# A nanobody against Internalin B from Microscilla marina

The surface covered by this nanobody was a stretch of neighboring strands and adjoining loops on Internalin B (the i-InlB2 protein) from Microscilla marina, with a mixture of charged, polar and aromatic side chains. The sequence shown may be a single domain of that protein. All structures and binding outcomes described here were computed, and none was measured.

Target sequence: MMSMGCKRGKLDIDHVQHLEEKYKQYAKGEIDYSLNQTQKVWRISISNIPLKKIPSEICDLDALTMISLHNTEINQVPEICNSNKVETLHLTNSQISGKVTLPKSFARLKVLRLYSFKAKINNIYFPKDCLLEQIYLMHNDLKTINDSFSNLKKVKKLYLDGNKFKDIDLRSLKTLKTVYLYNNPIKDTTAIKLRHKGVKFYF

Starting nanobody: DVQLQASGGGSVQAGGSLRLSCVASQNISDFYMVGWYRQVPGSQRERVALIEFDFIKYAGSVEGRFTISRDNAKNSIYLQMNNLKPEDSAVYYCRADTGDTYWGQGTQVTVSS

Predicted complex (target, then binder):
């Protein structure tokens, strides 16, 4: 029964094992993944590995829909591969800070988490024709909304807890349903609610 | 520094239920991962269940019988364990990750025939 192993092409598991071997020196590092019923990797989560970019093996996972990267050394927002259908990206406790322009490849994402307790984003620019439905930007240094927010044609939930907003105007986001603004120095919550009929705010 | 305090273990007959609780010393709403692990003496600690944001995953041996949840208002993580079996007997540890990994001290679960 040897012939099966000799004739196998590259399985999704082989790409993940290559990643695991490549980073095995990091004792606290963890790589977790999930398989669908056809043994394709649809979710990968990498934690506590000092990645500076998304590993190229990720691009070989053509059924991948979800990437989570936690506690890495990524300091510039990475491109996502055209070779898979990633719709959910979590970049948590990375080193991305300052003014951030999201690349065009992010327009197809539905869910973006981009926050760190250490590195703070003070402005973020969205590409045209964004499909983002949920955006998590808590624990940054955001103070204002820029014109690129009008590119968010599908956003329903916006998480802005722990930023620097004293006031906010989100009326350009026509699909918006819920905004979280806990722990912001908001001066007048009533004024914000009156400006945004049909949107639920949490302060 | 986050402290995690696990409780709710005990002795139960096979087929019984237990609910484990883990209380964090601070807000857990922004933790990227919380979970439950278990260990029998002489073995490595094994993952039983995790929550990574909105994603939940179970070990195959407990799927359908155990349910992980969290209540951010109470800074608590739970493991509801139903239809318990003797092979579920272990020390159960809660885990929470932010930028560091934090562990509870463990709570013993003993399931008798």
């Amino acid at each position: 029964m040897m012939s099966m192993g000799c004739k196998r092409g590259k399985l999704d598991i082989d790409h993940v094992q290559h990643l695991e071997e490549k980073y095995k020196q990091y004792a606290k590092g963890e790589i977790d993944y999930s398989l669908n019923q056809t043994q394709k990797v649809w979710r990968i989560s990498i934690s506590n590995i000092p990645l500076k970019k998304i590993p190229s093996e990720i691009c070989d996972l053509d059924a991948l829909t979800m990437i989570s990267l936690h506690n890495t050394e990524i300091n510039q927002v990475p491109e996502i591969c055209n070779s898979n259908k990633v719709e959910t990206l979590h970049l948590t406790n990375s080193q991305i800070s300052g003014k951030v322009t999201l690349p065009k490849s992010f327009a197809r994402l539905k869910v973006l988490r981009l926050y760190s307790f250490k590195a703070k984003i003070n402005n973020i620019y969205f590409p045209k024709d964004c499909l983002l439905e949920q955006i998590y930007l808590m624990h940054n240094d955001l103070k204002t909304i820029n014109d690129s927010f009008s590119n968010l044609k599908k956003v329903k939930k916006l998480y802005l807890d722990g930023n620097k907003f004293k006031d906010i105007d989100l009326r350009s986001l026509k699909t918006l349903k819920t905004v979280y603004l806990y722990n912001n120095p908001i001066k007048d919550t009533t004024a914000i609610k009156l400006r945004h009929k049909g949107v639920k705010f949490y302060f | 520094d986050v402290q995690l305090q696990a409780s709710g273990g005990g002795s139960v007959q096979a087929g019984g239920s237990l609910r484990l609780s883990c209380v964090a010393s601070q807000n857990i709403s922004d933790f990227y991962m919380v979970g439950w692990y278990r260990q029998v003496p002489g073995s490595q600690r094994e993952r039983v269940a995790l929550i990574e944001f909105d994603f939940i995953k179970y070990a195959g041996s407990v799927e359908g019988r155990f349910t992980i949840s969290r209540d951010n208002a109470k800074n608590s993580i739970y493991l509801q364990m139903n239809n318990l079996k003797p092979e579920d007997s272990a020390v159960y540890y809660c885990r929470a990750d932010t930028g560091d990994t934090y562990w509870g001290q463990g709570t013993q679960v003993t399931v008798s025939s």

Residues are numbered sequentially along each chain, not by an antibody numbering scheme. Each variant was built on, and compared with, the template, meaning the best design up to that point.

## The CDR1 and CDR2 contacts

Asp30→His/Glu52→Leu was far less likely to bind, by the model. The binder's Asp30, in CDR1, had rested against the target's Phe117 and His139 and hydrogen-bonded to the latter. Glu52, in CDR2, had formed a salt bridge with the target's Arg43 and hydrogen bonds with its Ser45 and His70. The variant could not be placed reliably on the target. Leucine can make none of those polar bonds, a plausible cause, although the two substitutions were not separated.

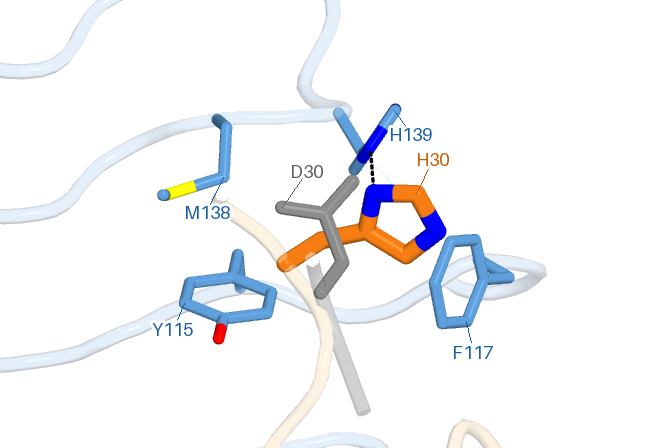
Asp30→His near the target's Phe117 and His139, with the old side chain in gray, the new one in orange and target residues in blue. Throughout, dashed lines are the polar contacts of just the one model drawn; a bond that most other predictions lack is treated as absent in the text.

Phe53→Ser ranked worse. This CDR2 phenylalanine had lain against the target's His70, His90 and Arg113, whereas serine only grazed the last two. New contacts elsewhere, including a hydrogen bond from the binder's Glu52 to the target's Ser68, apparently did not make up for the missing ring.

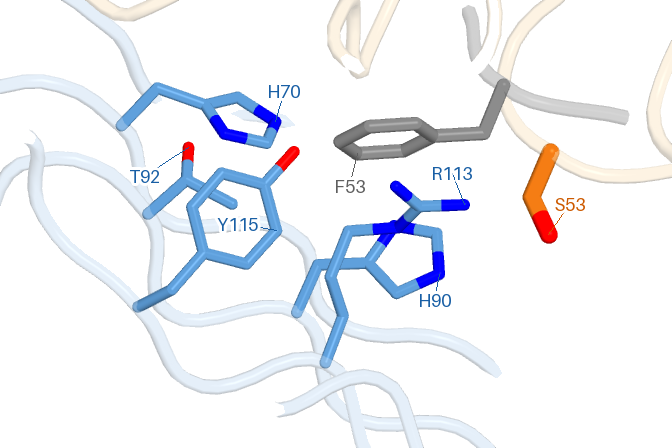
Phe53→Ser beside the target's His70, His90 and Arg113.

With Phe53→Met, computed binding also went down. Methionine kept the packing against the target's His90 and Arg113 but lost His70. Hydrophobic bulk alone thus seemed insufficient, perhaps because a flat ring fits histidine and arginine side chains better than a flexible chain does.

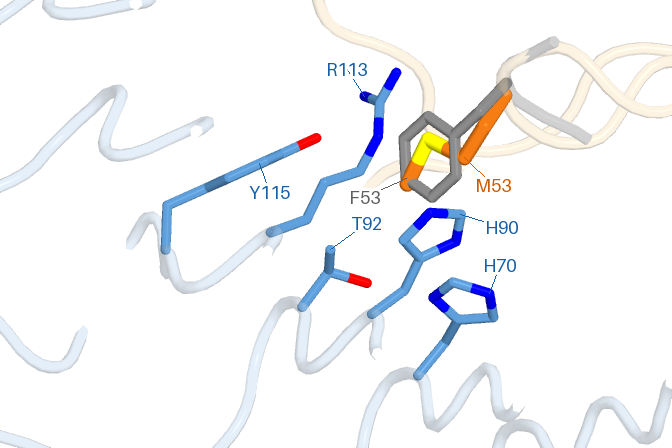
Phe53→Met beside the target's His70, His90 and Arg113.

Asp30→Ser/Phe55→Leu was predicted to bind more weakly. Serine at binder position 30 lost the hydrogen bond to the target's His139 and only brushed that residue, Tyr115 and Phe117. In CDR2, leucine lay against the target's Trp42 and Arg43 as Phe55 had, though with a smaller, nonaromatic surface. Either substitution could have been responsible.

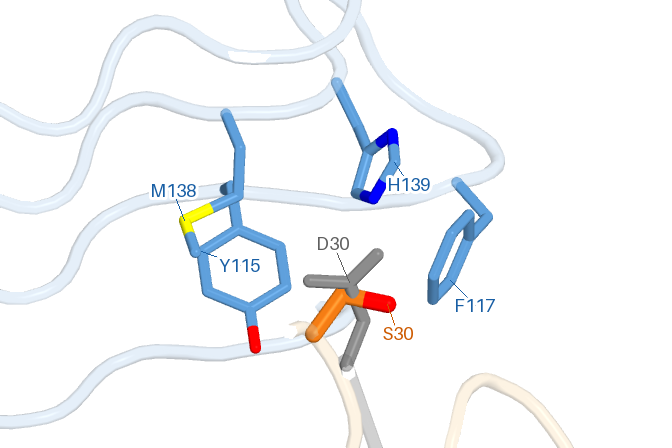
Asp30→Ser near the target's Tyr115, Phe117 and His139.

Phe55→Pro ranked far worse. The phenylalanine had covered the target's Trp42 and Arg43, and with proline the model found no dependable binding arrangement. Proline both removes the aromatic ring and restricts the backbone, so it may have distorted CDR2 as well as costing a contact.

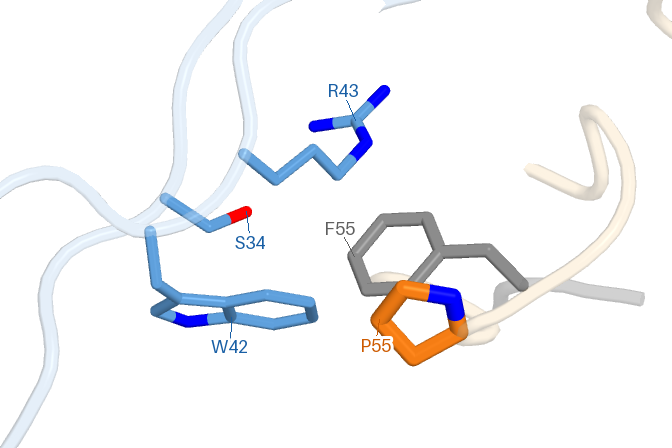
Phe55→Pro near the target's Trp42 and Arg43, with the variant laid onto the earlier design's pose.

Lys57→Trp sent computed binding sharply down. The binder's Lys57, also in CDR2, had made a salt bridge with the target's Asp32 and a hydrogen bond to the backbone of its Tyr33, despite lying near the like charge of Arg43. The tryptophan variant had no convincing pose, suggesting that the lysine's polar bonds outweighed any repulsion.

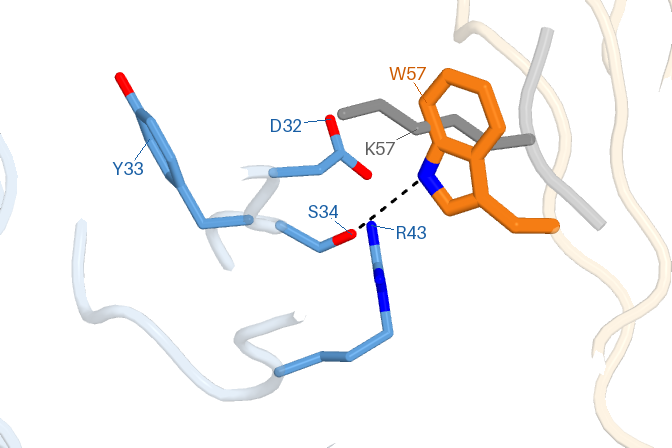
Lys57→Trp beside the target's Asp32, Tyr33 and Arg43.

## CDR1 and CDR3 around the target's His70 and Phe117

Tyr32→Phe/Thr98→Phe was predicted to bind more tightly and became the template. In CDR1, Tyr32 had touched the target's His70 and Thr92, whereas phenylalanine settled against Ser47, His70 and Asn71. In CDR3, Thr98 had offered a backbone hydrogen bond to the target's Asn93, and its replacement instead packed against Tyr115 and Phe117. The binder's Phe53 also gained the target's Thr92, while its Asp30 lost Phe117. Added packing between aromatic rings was a reasonable explanation, but the credit belonged to the pair.

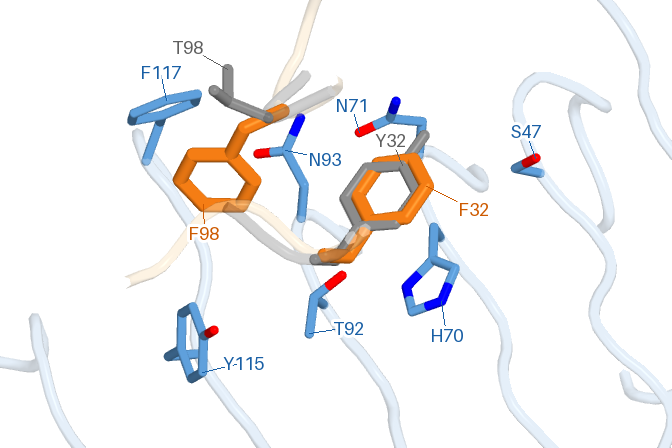
Tyr32→Phe/Thr98→Phe among the target's Ser47, His70, Asn71, Tyr115 and Phe117.

Phe32→Pro/Phe98→Leu was less likely to bind, by the model. Of the target residues that the two rings had covered, proline retained only His70 and leucine only Phe117. The binder's Met33 now reached the target's His70, and its Arg47 gained a salt bridge with the target's Glu30, but these additions did not appear to offset the smaller packing surface.

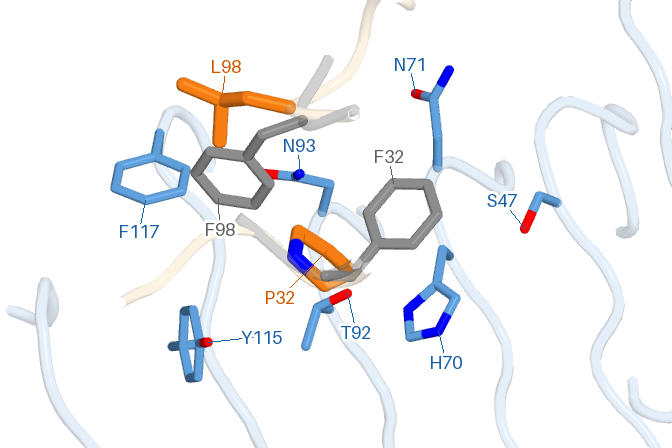
Phe32→Pro/Phe98→Leu near the target's Ser47, His70, Asn71, Tyr115 and Phe117.

## The region around the target's Asp32

Leu50→Phe ranked better and was carried forward. The CDR2 leucine had scarcely reached the target's Asp32 and Arg43, while the larger phenylalanine packed against Asp32. It may have filled spare room beside the salt bridges that this aspartate made with the binder.

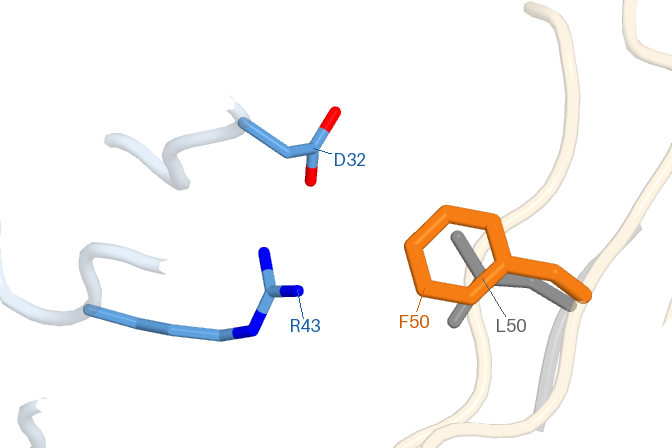
Leu50→Phe beside the target's Asp32 and Arg43.

Phe32→Tyr/Lys57→Tyr was predicted to bind much more weakly. Tyrosine at binder position 32 kept the target's His70 but lost Ser47 and Asn71. Tyrosine at position 57 made no lasting contact, giving up the lysine's bonds to the target's Asp32 and Tyr33. The binder's Phe50 also came away from Asp32, and its Phe98 from Tyr115. The result echoed the tryptophan variant at position 57, though the CDR1 substitution may have contributed.

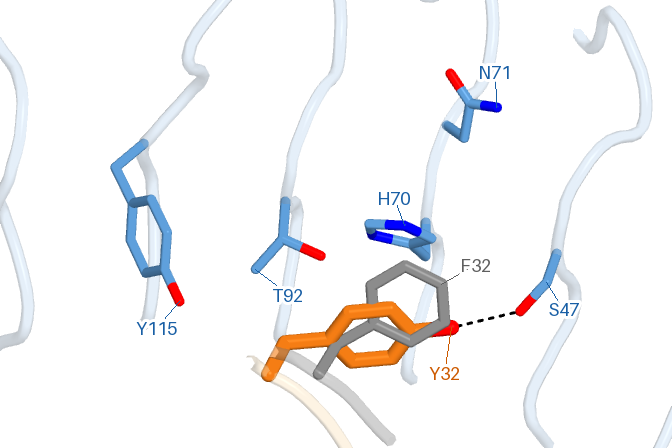
Phe32→Tyr near the target's Ser47, His70 and Asn71.

## CDR1 beside the target's Tyr115 and His139

With Asp30→Glu/Phe32→Leu, computed binding fell steeply. Glutamate preserved what the binder's Asp30 did in this template: a backbone hydrogen bond to the target's Tyr115, and packing and a hydrogen bond with His139. Leucine kept the target's His70 but traded Ser47 and Asn71 for Thr92 and Tyr115, while the binder's Phe53 lost Thr92 and its Phe98 lost Tyr115. Leucine may have disturbed the neighboring rings, but the contacts did not fully explain so large a drop.

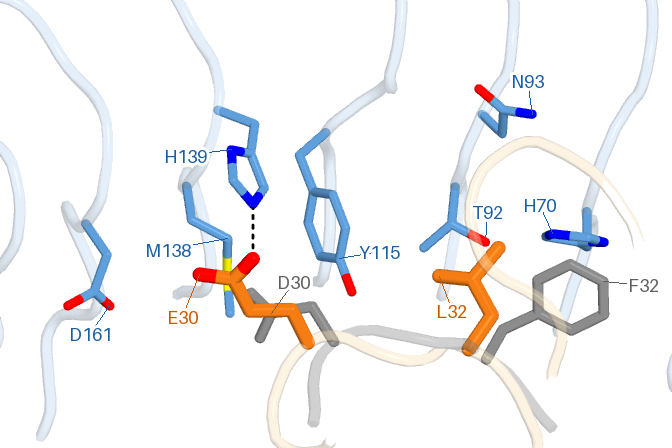
Asp30→Glu/Phe32→Leu near the target's His70, Thr92, Tyr115 and His139.

Asp30→Tyr was more likely to bind, by the model, and became the template. Tyrosine gave up the hydrogen bond to the target's His139, kept the backbone bond to Tyr115, and packed against Tyr115, Phe117 and His139. This aromatic cluster apparently suited a ring better than a carboxylate.

The effects spread across the interface. The binder's Phe98 gained the target's His70 and Thr92, and its Asp54 regained a salt bridge with Arg113 seen in the starting design. Meanwhile, the binder's Glu52 and Phe53 lost their contacts with His70, and Phe50 its packing on the target's Asp32.

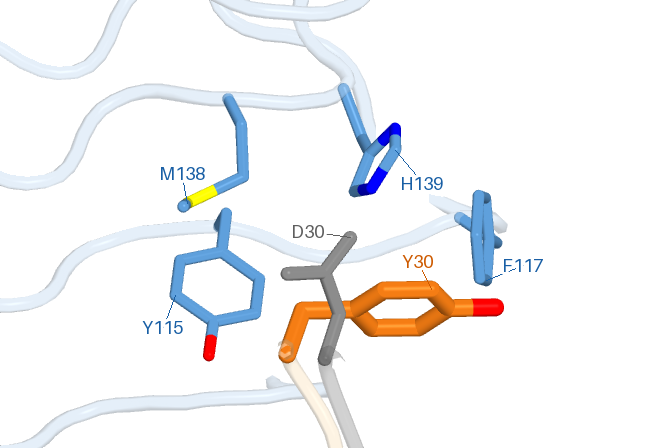
Asp30→Tyr beside the target's Tyr115, Phe117 and His139.

## The aromatic side chains of the CDRs

Phe50→Trp/Phe98→Asn ranked far worse. In this template the binder's Phe50 only skimmed the target's Asp32 and Arg43, whereas Phe98 spanned His70, Thr92, Asn93, Tyr115 and Phe117. No reliable complex emerged for the variant. A small polar asparagine could hardly replace that broad surface, although crowding by tryptophan was also possible.

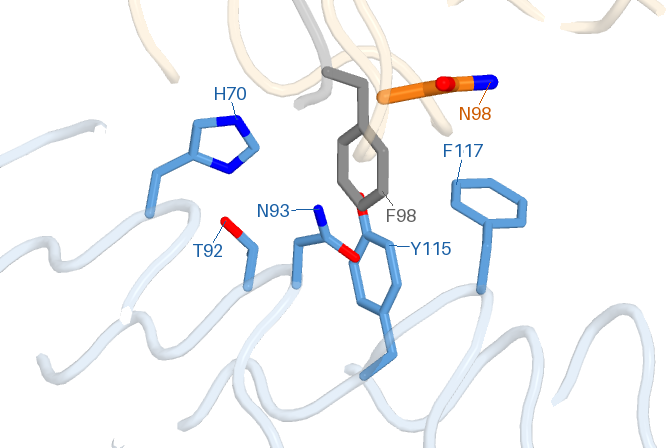
Phe98→Asn among the target's His70, Thr92, Asn93, Tyr115 and Phe117.

Phe53→Asp/Lys57→Phe was far less likely to bind, by the model. The binder's Phe53 had packed on the target's His90, Thr92 and Arg113. Aspartate touched Met66 and His90, hydrogen-bonded to His90 and formed a salt bridge with Arg113, while the binder's Asp54 lost its own bridge to that arginine. Phenylalanine at position 57 held no stable contact in place of the lysine's polar bonds.

The whole nanobody shifted, gaining contacts with the target's Met138 and Tyr159 but losing those of Phe32 with the target's Ser47 and Glu52 with its Ser45. The new salt bridge seemed to have merely displaced an existing one.

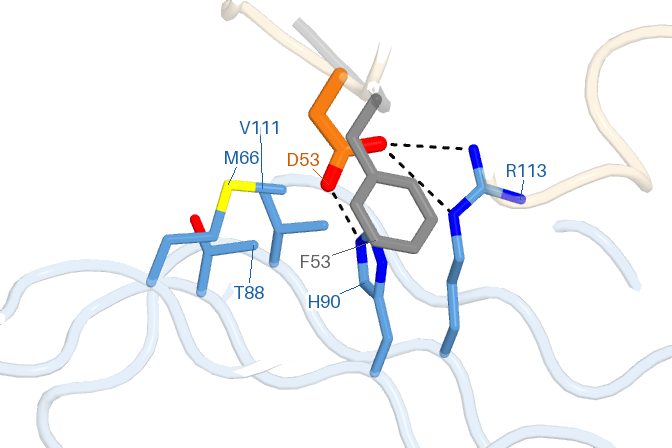
Phe53→Asp near the target's Met66, His90 and Arg113, with the old binder laid onto the new pose.

Phe32→Tyr/Phe98→Val was predicted to bind more weakly. Tyrosine kept the packing on the target's Ser47 and His70 and added a hydrogen bond to Asn71. Valine made a backbone hydrogen bond to the target's Asn93 but, of the broad patch under Phe98, packed only on Phe117. The binder's Glu52 and Phe53 recovered His70, while its Tyr30 lost packing on Tyr115 and its Gly99 a backbone hydrogen bond to His70. Lost packing probably outweighed the new bonds, though neither substitution was tested alone.

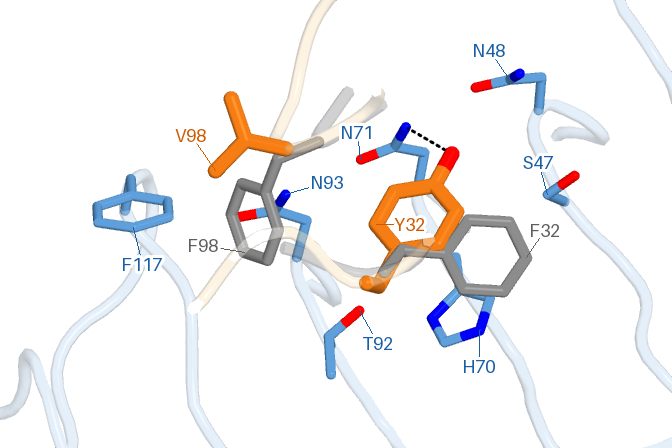
Phe32→Tyr/Phe98→Val near the target's Ser47, His70, Asn71, Asn93 and Phe117.

## The complete interface

The best design carried Asp30→Tyr/Tyr32→Phe/Leu50→Phe/Thr98→Phe. It ranked far better than the starting nanobody, and its interface was predicted with confidence.

Final nanobody: DVQLQASGGGSVQAGGSLRLSCVASQNISYFFMVGWYRQVPGSQRERVAFIEFDFIKYAGSVEGRFTISRDNAKNSIYLQMNNLKPEDSAVYYCRADFGDTYWGQGTQVTVSS

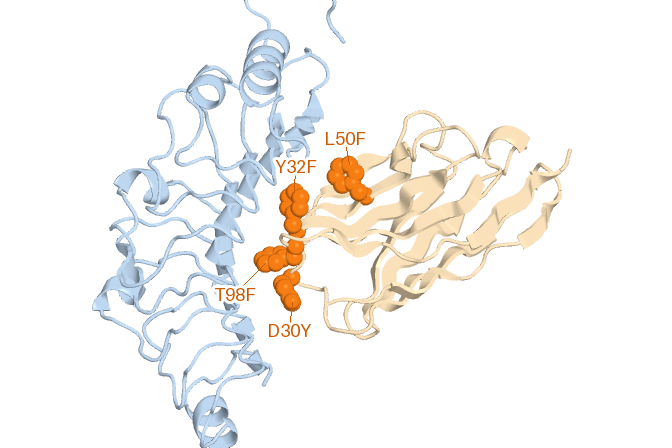
The whole final complex, with the target in pale blue, the binder in pale orange and the side chains that differ from the start as orange spheres.

The predictions favored aromatic rings over the target's own rings. Tyrosine at binder position 30 covered the target's Tyr115, Phe117 and His139, and phenylalanine at 98 reached from His70 to Phe117. Phenylalanine was also preferred at 32, against the target's Ser47 and His70; at 53, against His90, Thr92 and Arg113; and at 55, against Trp42 and Arg43. It helped at 50 too, although its contact there later faded.

Charge pairs completed the modelled interface. The binder's Lys57 and framework Arg47 met the target's Asp32, its Arg95 met Glu30, and its Glu52 and Asp54 met Arg43 and Arg113, respectively. Of these binder residues, only Lys57 was substituted alone, and Arg47, Asp54 and Arg95 were never varied.

The predictions argued against aromatic replacements for Lys57, proline at 55, and nonaromatic side chains at 53. Variants with smaller residues in place of Phe32 or Phe98 also ranked worse, though always with another substitution present.